Substitutions in a minibinder against a RiboL-PSP-HEPN domain-containing protein

The target is a RiboL-PSP-HEPN domain-containing protein from Flavobacteriaceae.

Target sequence: MREFQEKVSGEYRNYRDNFRDSYTYIENYGRNKYKSGNYLDFVAKTTNATEICQNEIAEIIRLDYIKSNANNFNVRPKVKNSTDFLRKEILKKNEQHNYNKSLERALYELLQTIRDNITHYGKFEVSENQYERNFVLIKNASIIANNIVKQIEKLEKE

Starting minibinder sequence: MSEEEEELRMELEVLMAFKIMLIRRIESVGDSDSEEVKELKKQLRRIVEMIEEVLEAMEERRAAQ

The predicted pose of the binder on its target:
């Protein structure tokens, strides 16, 4: 492992583990409270991370075109599909000027896709540019998921 | 219009929407010296940086044509 990858891999693992823990909390909360196979649909109706975490969302969705001249970033197809869907929902909300619960649910779908891919691909070492992309992805997903956890905790105390 | 140009245009629209949302949040707080406003202004500066990067990428693509 190159020195750069060794230095960054500890931070990546910390964000990955924090993201996994936060997402597990969200799932367990939803399962326990709603008793439904669609529990994330219900949980997404109670949070507004799309109104708070704009920067983290922007960092994730821009990964497809960053370094456009280098063409060095590859987004895994499932994650790209989720970011494309989220992007379209953001534009719908802006045009309609309505509260759009489907936007928050699209964010949850993106987080679920990231969780699923990290579990299967978290040990793969790729080019330095691809590793940096994965780091940005997991860091911002962790921050968003932690924000959702804090919102749920606040709601449960009220 | 190429698929790459369309993606850059959509990204710019998303970033502009986020910029407007952040400006409205800053205005709603009212107190320009609060820690909340200082953090929101930091977030706004980052969004503006991303907008500048997208605009630069669009200009580079036009110059290559």
């Amino acid at each position: 492992m190159r020195e750069f990858q060794e230095k960054v891999s500890g931070e990546y693992r910390n964000y990955r583990d924090n993201f996994r823990d936060s997402y597990t909390y969200i799932e367990n909360y939803g399962r326990n409270k709603y008793k439904s196979g669609n529990y994330l649909d219900f949980v997404a109706k109670t949070t507004n991370a799309t109104e708070i975490c704009q920067n983290e969302i922007a960092e994730i969705i821009r990964l497809d075109y960053i370094k456009s001249n280098a063409n060095n970033f590859n987004v895994r197809p499932k994650v790209k599909n989720s970011t494309d869907f989220l992007r379209k929902e953001i534009l719908k909300k802006n045009e309609q000027h309505n509260y759009n619960k489907s936007l928050e649910r699209a964010l949850y779908e993106l987080l679920q896709t990231i969780r699923d891919n990290i579990t299967h691909y978290g040990k793969f070492e790729v080019s330095e540019n691809q590793y940096e992309r994965n780091f940005v992805l997991i860091k911002n997903a962790s921050i968003i998921a932690n924000n959702i956890v804090k919102q749920i905790e606040k709601l449960e105390k009220e | 219009m190429s698929e790459e140009e369309e993606e850059l245009r959509m990204e710019l629209e998303v970033l502009m929407a986020f910029k407007i949302m952040l400006i409205r949040r800053i205005e709603s707080v009212g107190d320009s010296d609060s820690e909340e406003v200082k953090e929101l202004k930091k977030q706004l500066r980052r969004i503006v940086e991303m907008i500048e990067e997208v605009l630069e990428a669009m200009e580079e693509r036009r110059a290559a044509q």

All structures and binding outcomes here are computed predictions, not laboratory measurements.

What does p.Val14Gly do to the binder? Val14, in its first helix, rests against target Arg87, Ile90 and Leu91. In silico, the variant falls far below the parent sequence, meaning the best design so far. No reliable binding pose emerges, probably because glycine removes nonpolar packing and loosens the helix.

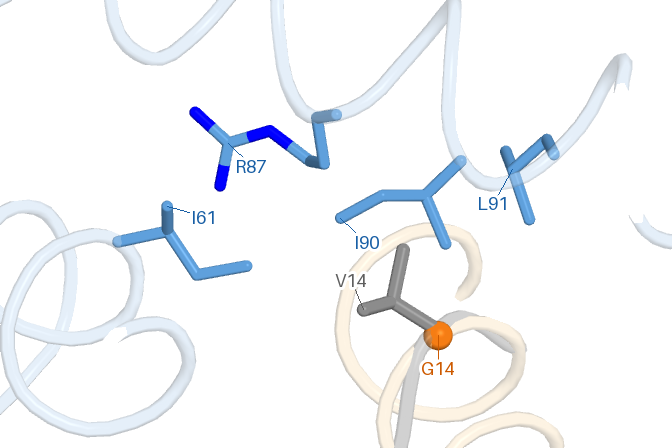
Here p.Val14Gly is laid onto the earlier pose, with the old residue gray, the new one orange, and target Ile61, Arg87, Ile90 and Leu91 blue. The close-ups each come from a single predicted structure, whose polar contacts are dashed; the text goes by what most predictions agree on, which may be fewer bonds.

How does p.Leu15Ile fare? Leu15, next along the binder helix, only grazes target Ala58. This substitution greatly underperforms, and the binder cannot be placed with confidence. So light a contact does not explain the loss, though isoleucine's branching near the backbone may fit the helix poorly.

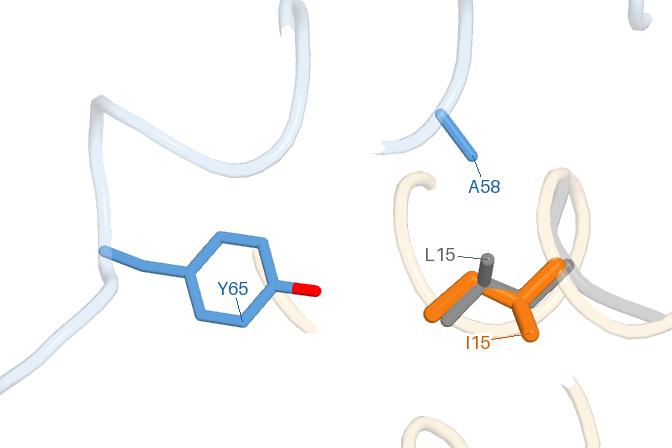
The substitution p.Leu15Ile is overlaid near target Ala58 and Tyr65.

What follows from p.Gln43Leu, in the binder's second helix? Gln43 lies against target Asn55 and hydrogen-bonds to it through its own backbone. The prediction is far worse, with no dependable pose. Leucine retains the backbone groups, so the trouble may be a nonpolar side chain beside a polar amide.

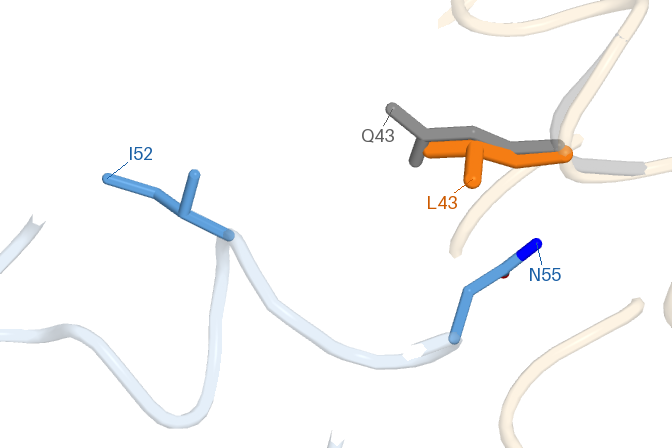
An overlay shows p.Gln43Leu beside target Ile52 and Asn55.

What is the effect of p.Arg25Leu? Binder Arg25, late in the first helix, hydrogen-bonds to the backbone of target Glu51. The variant underperforms by a wide margin. Its placement is uncertain, plausibly because a leucine side chain cannot supply that bond.

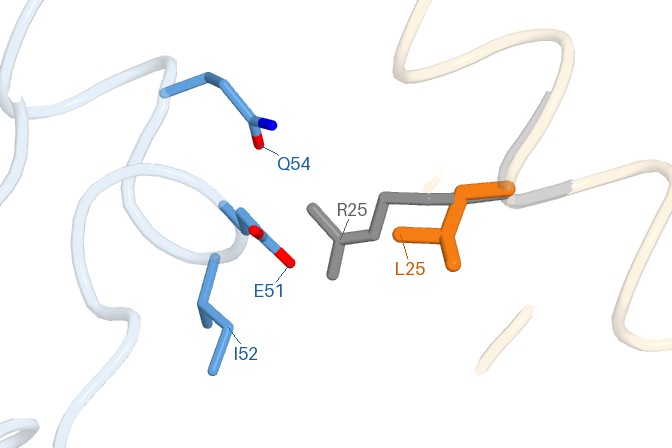
Target Glu51, Ile52 and Gln54 appear with p.Arg25Leu overlaid.

And p.Arg25His, which replaces the same partner of target Glu51 with a polar ring? It too trails the parent sequence badly, without a trustworthy pose. Histidine can form hydrogen bonds, but may lack the reach or geometry needed here.

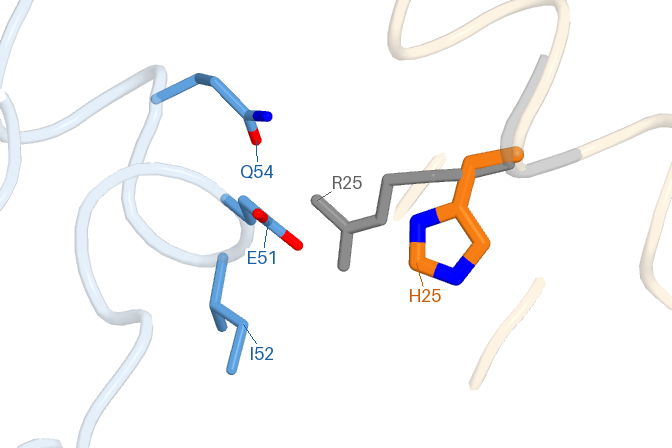
This overlay places p.Arg25His by target Glu51, Ile52 and Gln54.

What happens with p.Ala17Ile? Ala17, in the binder's first helix, touches target Asn94. The variant outperforms the parent sequence in silico and takes its place. Ile17 settles against target Ile90 and Leu91, suggesting that a larger side chain covers this hydrophobic patch better. Binder Met10 also gains contact with target Leu91, and binder Arg25 bonds to the backbone of target Ile52.

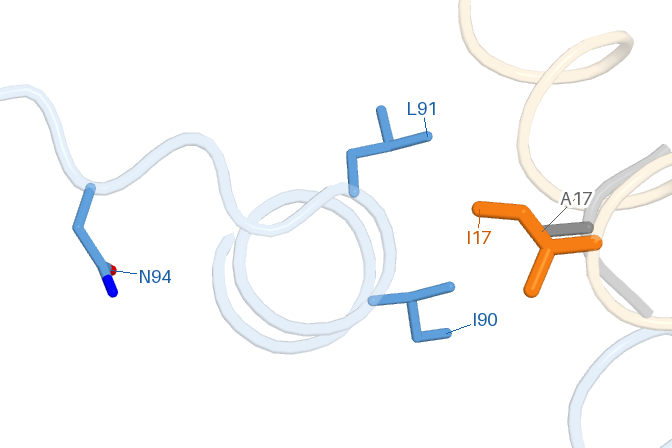
Target Ile90, Leu91 and Asn94 are drawn around p.Ala17Ile.

How does the binder respond to p.Met10Glu? Its first-helix Met10 now leans on target Arg87 and Leu91. This round ends far below the parent sequence, with no convincing pose. Burying a charge in place of methionine may be costly in this setting, despite the nearby arginine.

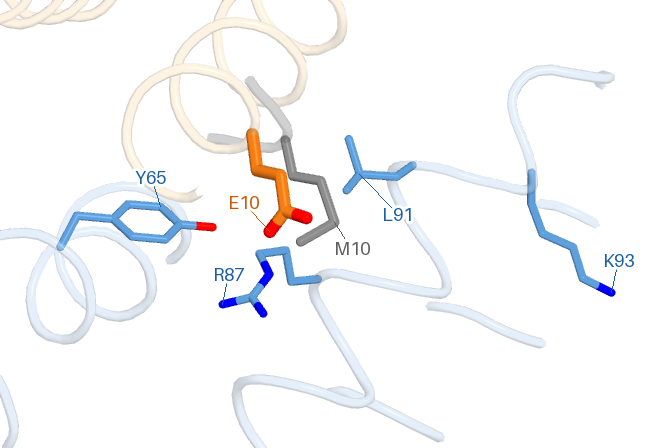
The substitution p.Met10Glu appears with target Tyr65, Arg87, Leu91 and Lys93.

What about p.Glu11His, one position along? Binder Glu11 sits against target Arg62 and Tyr65. The substitution outperforms in silico and joins Ile17 in the parent sequence. His11 keeps the contact with target Tyr65 and exchanges Arg62 for Ile61, and its ring probably suits these aromatic and aliphatic neighbors better than a carboxylate does.

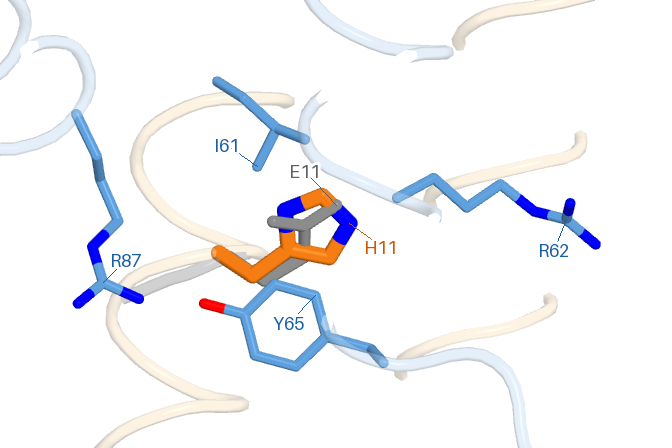
Target Ile61, Arg62, Tyr65 and Arg87 frame p.Glu11His.

Where does p.Ile47His lead? Ile47, in the binder's second helix, presses against target Asn55. The variant underperforms severely, even though His47 hydrogen-bonds to target Asn55 and touches Gln54. The new bond may not repay the cost of burying a polar ring where isoleucine fits.

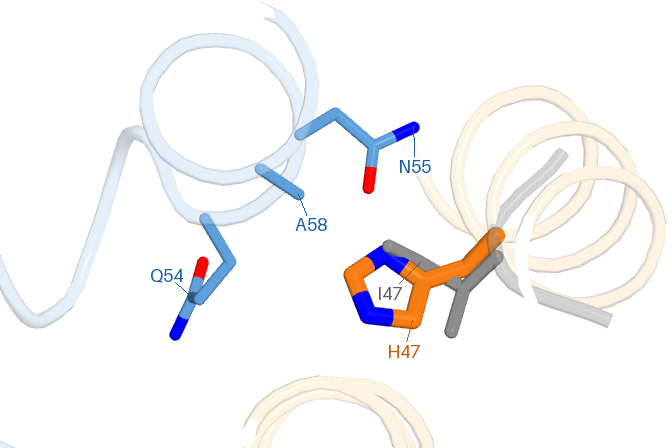
Here p.Ile47His is shown with target Gln54, Asn55 and Ala58.

What do p.Glu7Val and p.Leu22Phe do together in the first helix? Binder Glu7 hydrogen-bonds to target Tyr65 and forms a salt bridge with Arg87, close to the like charge of Asp84. Binder Leu22 just brushes target Gln54 and Asn55. The pair does far worse than the parent sequence and leaves the pose unresolved. Lost polar contacts or added bulk could be responsible, and this round cannot separate them.

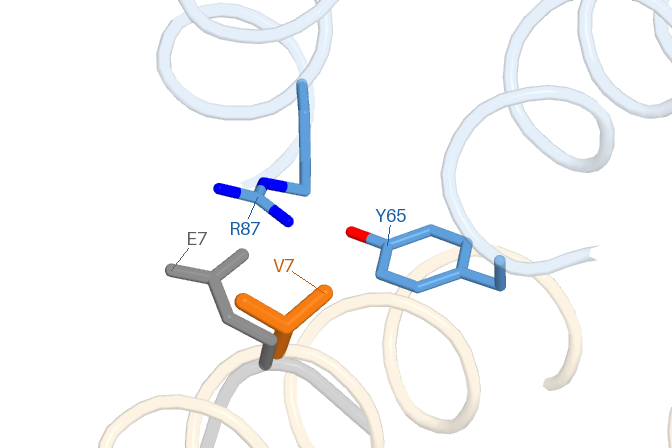
An overlay shows p.Glu7Val near target Tyr65 and Arg87.

How does p.Leu22Tyr behave alone, replacing that light touch on target Gln54 and Asn55? It heavily underperforms in silico, again with no reliable placement. Both aromatic replacements at binder position 22 occur in poor variants, which suggests limited room there.

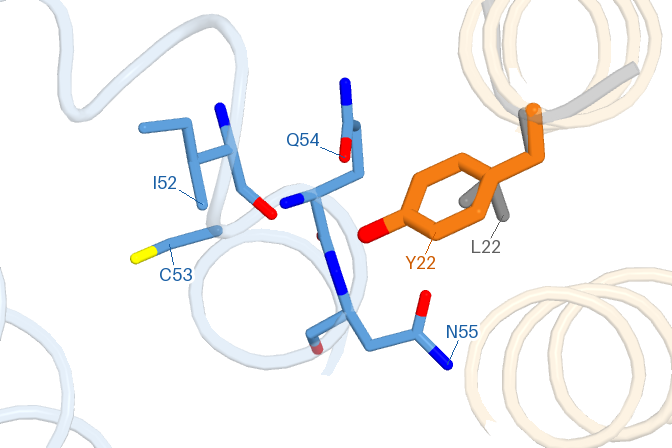
Target Ile52, Cys53, Gln54 and Asn55 accompany the overlaid p.Leu22Tyr.

What comes of pairing p.Met10Trp with p.Phe18Thr? Binder Met10 contacts target Arg87 and Leu91, while Phe18, on the same binder helix, nestles among target Gln54, Ile57, Ala58 and Ile90. The result is a steep computed decline and no credible pose. Losing the well-packed phenylalanine is a plausible cause, but the bulky tryptophan may also contribute.

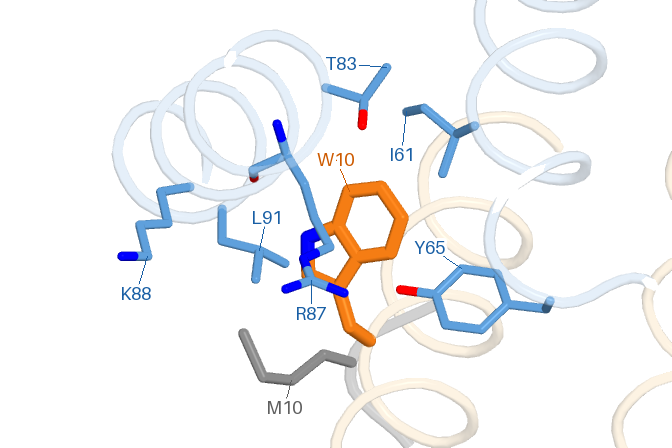
Here p.Met10Trp is overlaid among target residues including Arg87, Lys88 and Leu91.

What does p.Arg25Met bring? Binder Arg25 now hydrogen-bonds to target Gln54 and the backbone of Ile52. The parent sequence far outperforms this variant, whose position on the target is uncertain. Methionine is long and flexible, so reach without a hydrogen-bond donor appears insufficient.

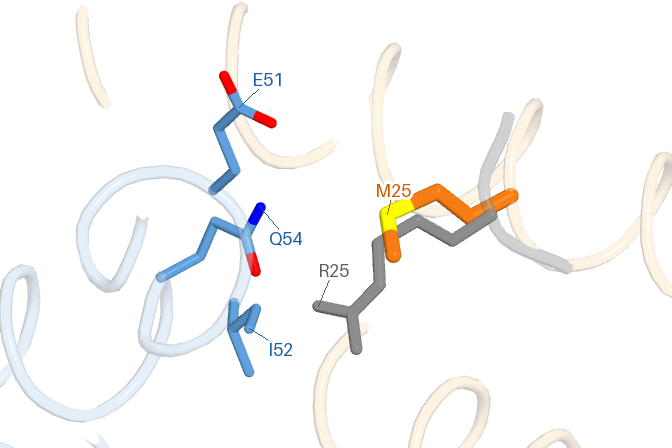
The overlaid p.Arg25Met sits near target Glu51, Ile52 and Gln54.

What if p.Glu7Asp and p.Arg46Ala come together? Binder Glu7 bonds to target Tyr65 and Arg87. Binder Arg46, in the second helix, forms a salt bridge with target Glu59 near the like charge of target Arg62. The variant underperforms sharply in silico, and its pose is in doubt. The shorter aspartate may miss its partners, and alanine cannot form a salt bridge, but neither substitution is tested alone.

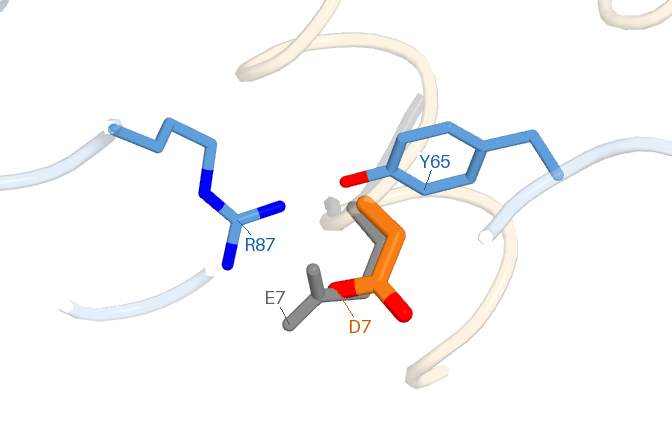
Target Tyr65 and Arg87 are shown with p.Glu7Asp overlaid.

How do p.Met10Pro and p.Arg25Gln fare in combination? They replace the binder's methionine against target Arg87 and Leu91 and its arginine bonded to target Ile52 and Gln54. The variant roughly ties in silico, so the parent sequence stays. Pro10 touches target Arg87, and Gln25 bonds to the backbone of target Glu51. Binder Leu8 and Val54 gain contact with target Tyr65, and binder His11 with target Arg87. Glutamine may preserve arginine's donor role, and proline may be tolerable fairly early in a helix, although gains and losses could also be canceling.

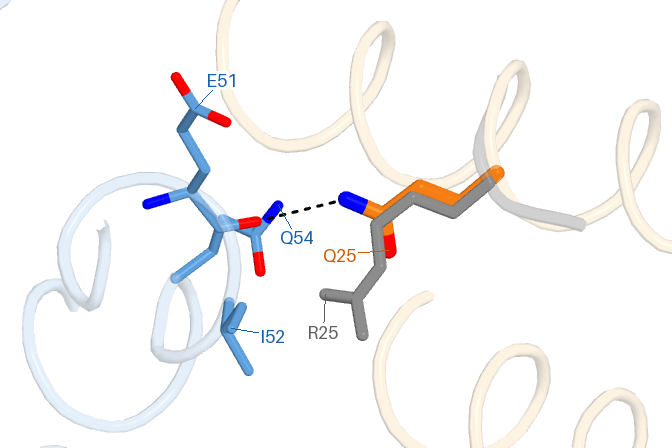
The substitution p.Arg25Gln is drawn beside target Glu51, Ile52 and Gln54.

What results from combining p.Met10Glu with p.Leu15Phe? Binder Met10 rests on target Arg87 and Leu91, while binder Leu15 scarcely reaches target Ala58. The pair outperforms the parent sequence in silico, and both substitutions are kept. Glu10 retains methionine's contacts and adds salt bridges to target Arg87 and Lys88, and Phe15 spans target Ala58, Ile61 and Tyr65. Elsewhere, binder Glu7 pairs with target Lys80 while nearing the like charge of target Asp64, binder Leu8 meets target Tyr65, and binder Ile17 loses touch with target Ile90. Since p.Met10Glu alone does poorly in an earlier round, the phenylalanine may steady a pose that lets those salt bridges form. That earlier variant also lacks His11, however, so the credit cannot be assigned.

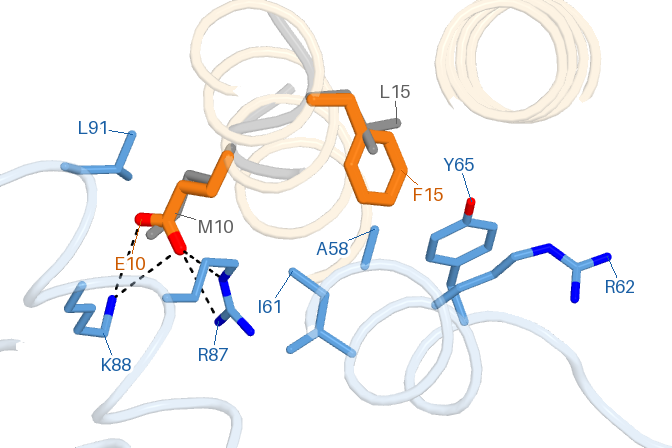
Both p.Met10Glu and p.Leu15Phe appear with target Ala58, Ile61, Arg62, Tyr65, Arg87, Lys88 and Leu91.

The best design overall carries p.Met10Glu, p.Glu11His, p.Leu15Phe and p.Ala17Ile. It far outperforms the starting design in silico, and its interface is predicted with confidence.

Final minibinder sequence: MSEEEEELREHLEVFMIFKIMLIRRIESVGDSDSEEVKELKKQLRRIVEMIEEVLEAMEERRAAQ

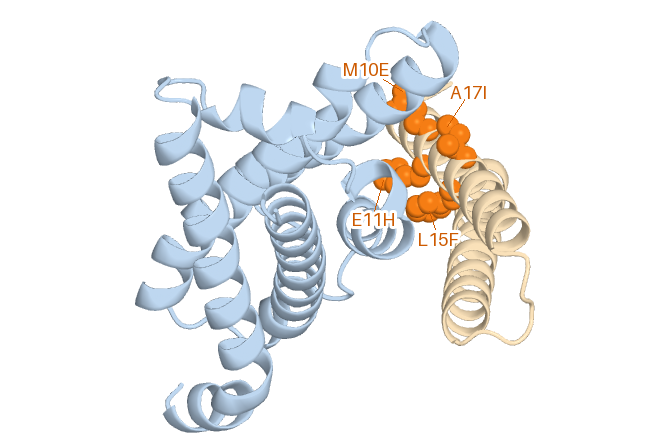
The whole final complex shows the target in pale blue and the binder in pale orange, with the substituted side chains as orange spheres.

The predictions favor a binder whose first helix lays a nonpolar core over target Ile57, Ala58, Ile61, Ile90 and Leu91. Binder Val14, Phe15 and Phe18 supply that core, and isoleucine is preferred to alanine at neighboring position 17. The rings of binder His11 and Phe15 meet target Ile61 and Tyr65. Around the core, binder Glu7 pairs with target Lys80, and binder Glu10 with target Arg87 and Lys88, although Glu10 is favored only in the variant that has both rings. Binder position 25 appears to need a long, flexible hydrogen-bond donor, arginine or possibly glutamine, to reach the target backbone at Glu51 or Ile52.

On the second helix, the favored design keeps polar Gln43 and aliphatic Ile47 against target Asn55, and Arg46 opposite target Glu59. Binder Met50 and Glu53 also contact target Arg62, but no round tests them. The predictions argue against glycine at binder position 14, isoleucine at 15, aromatic bulk at 22, nonpolar residues or histidine at 25, leucine at 43 and histidine at 47. They also suggest caution in shortening binder Glu7, Phe18 or Arg46, though that evidence comes only from paired substitutions.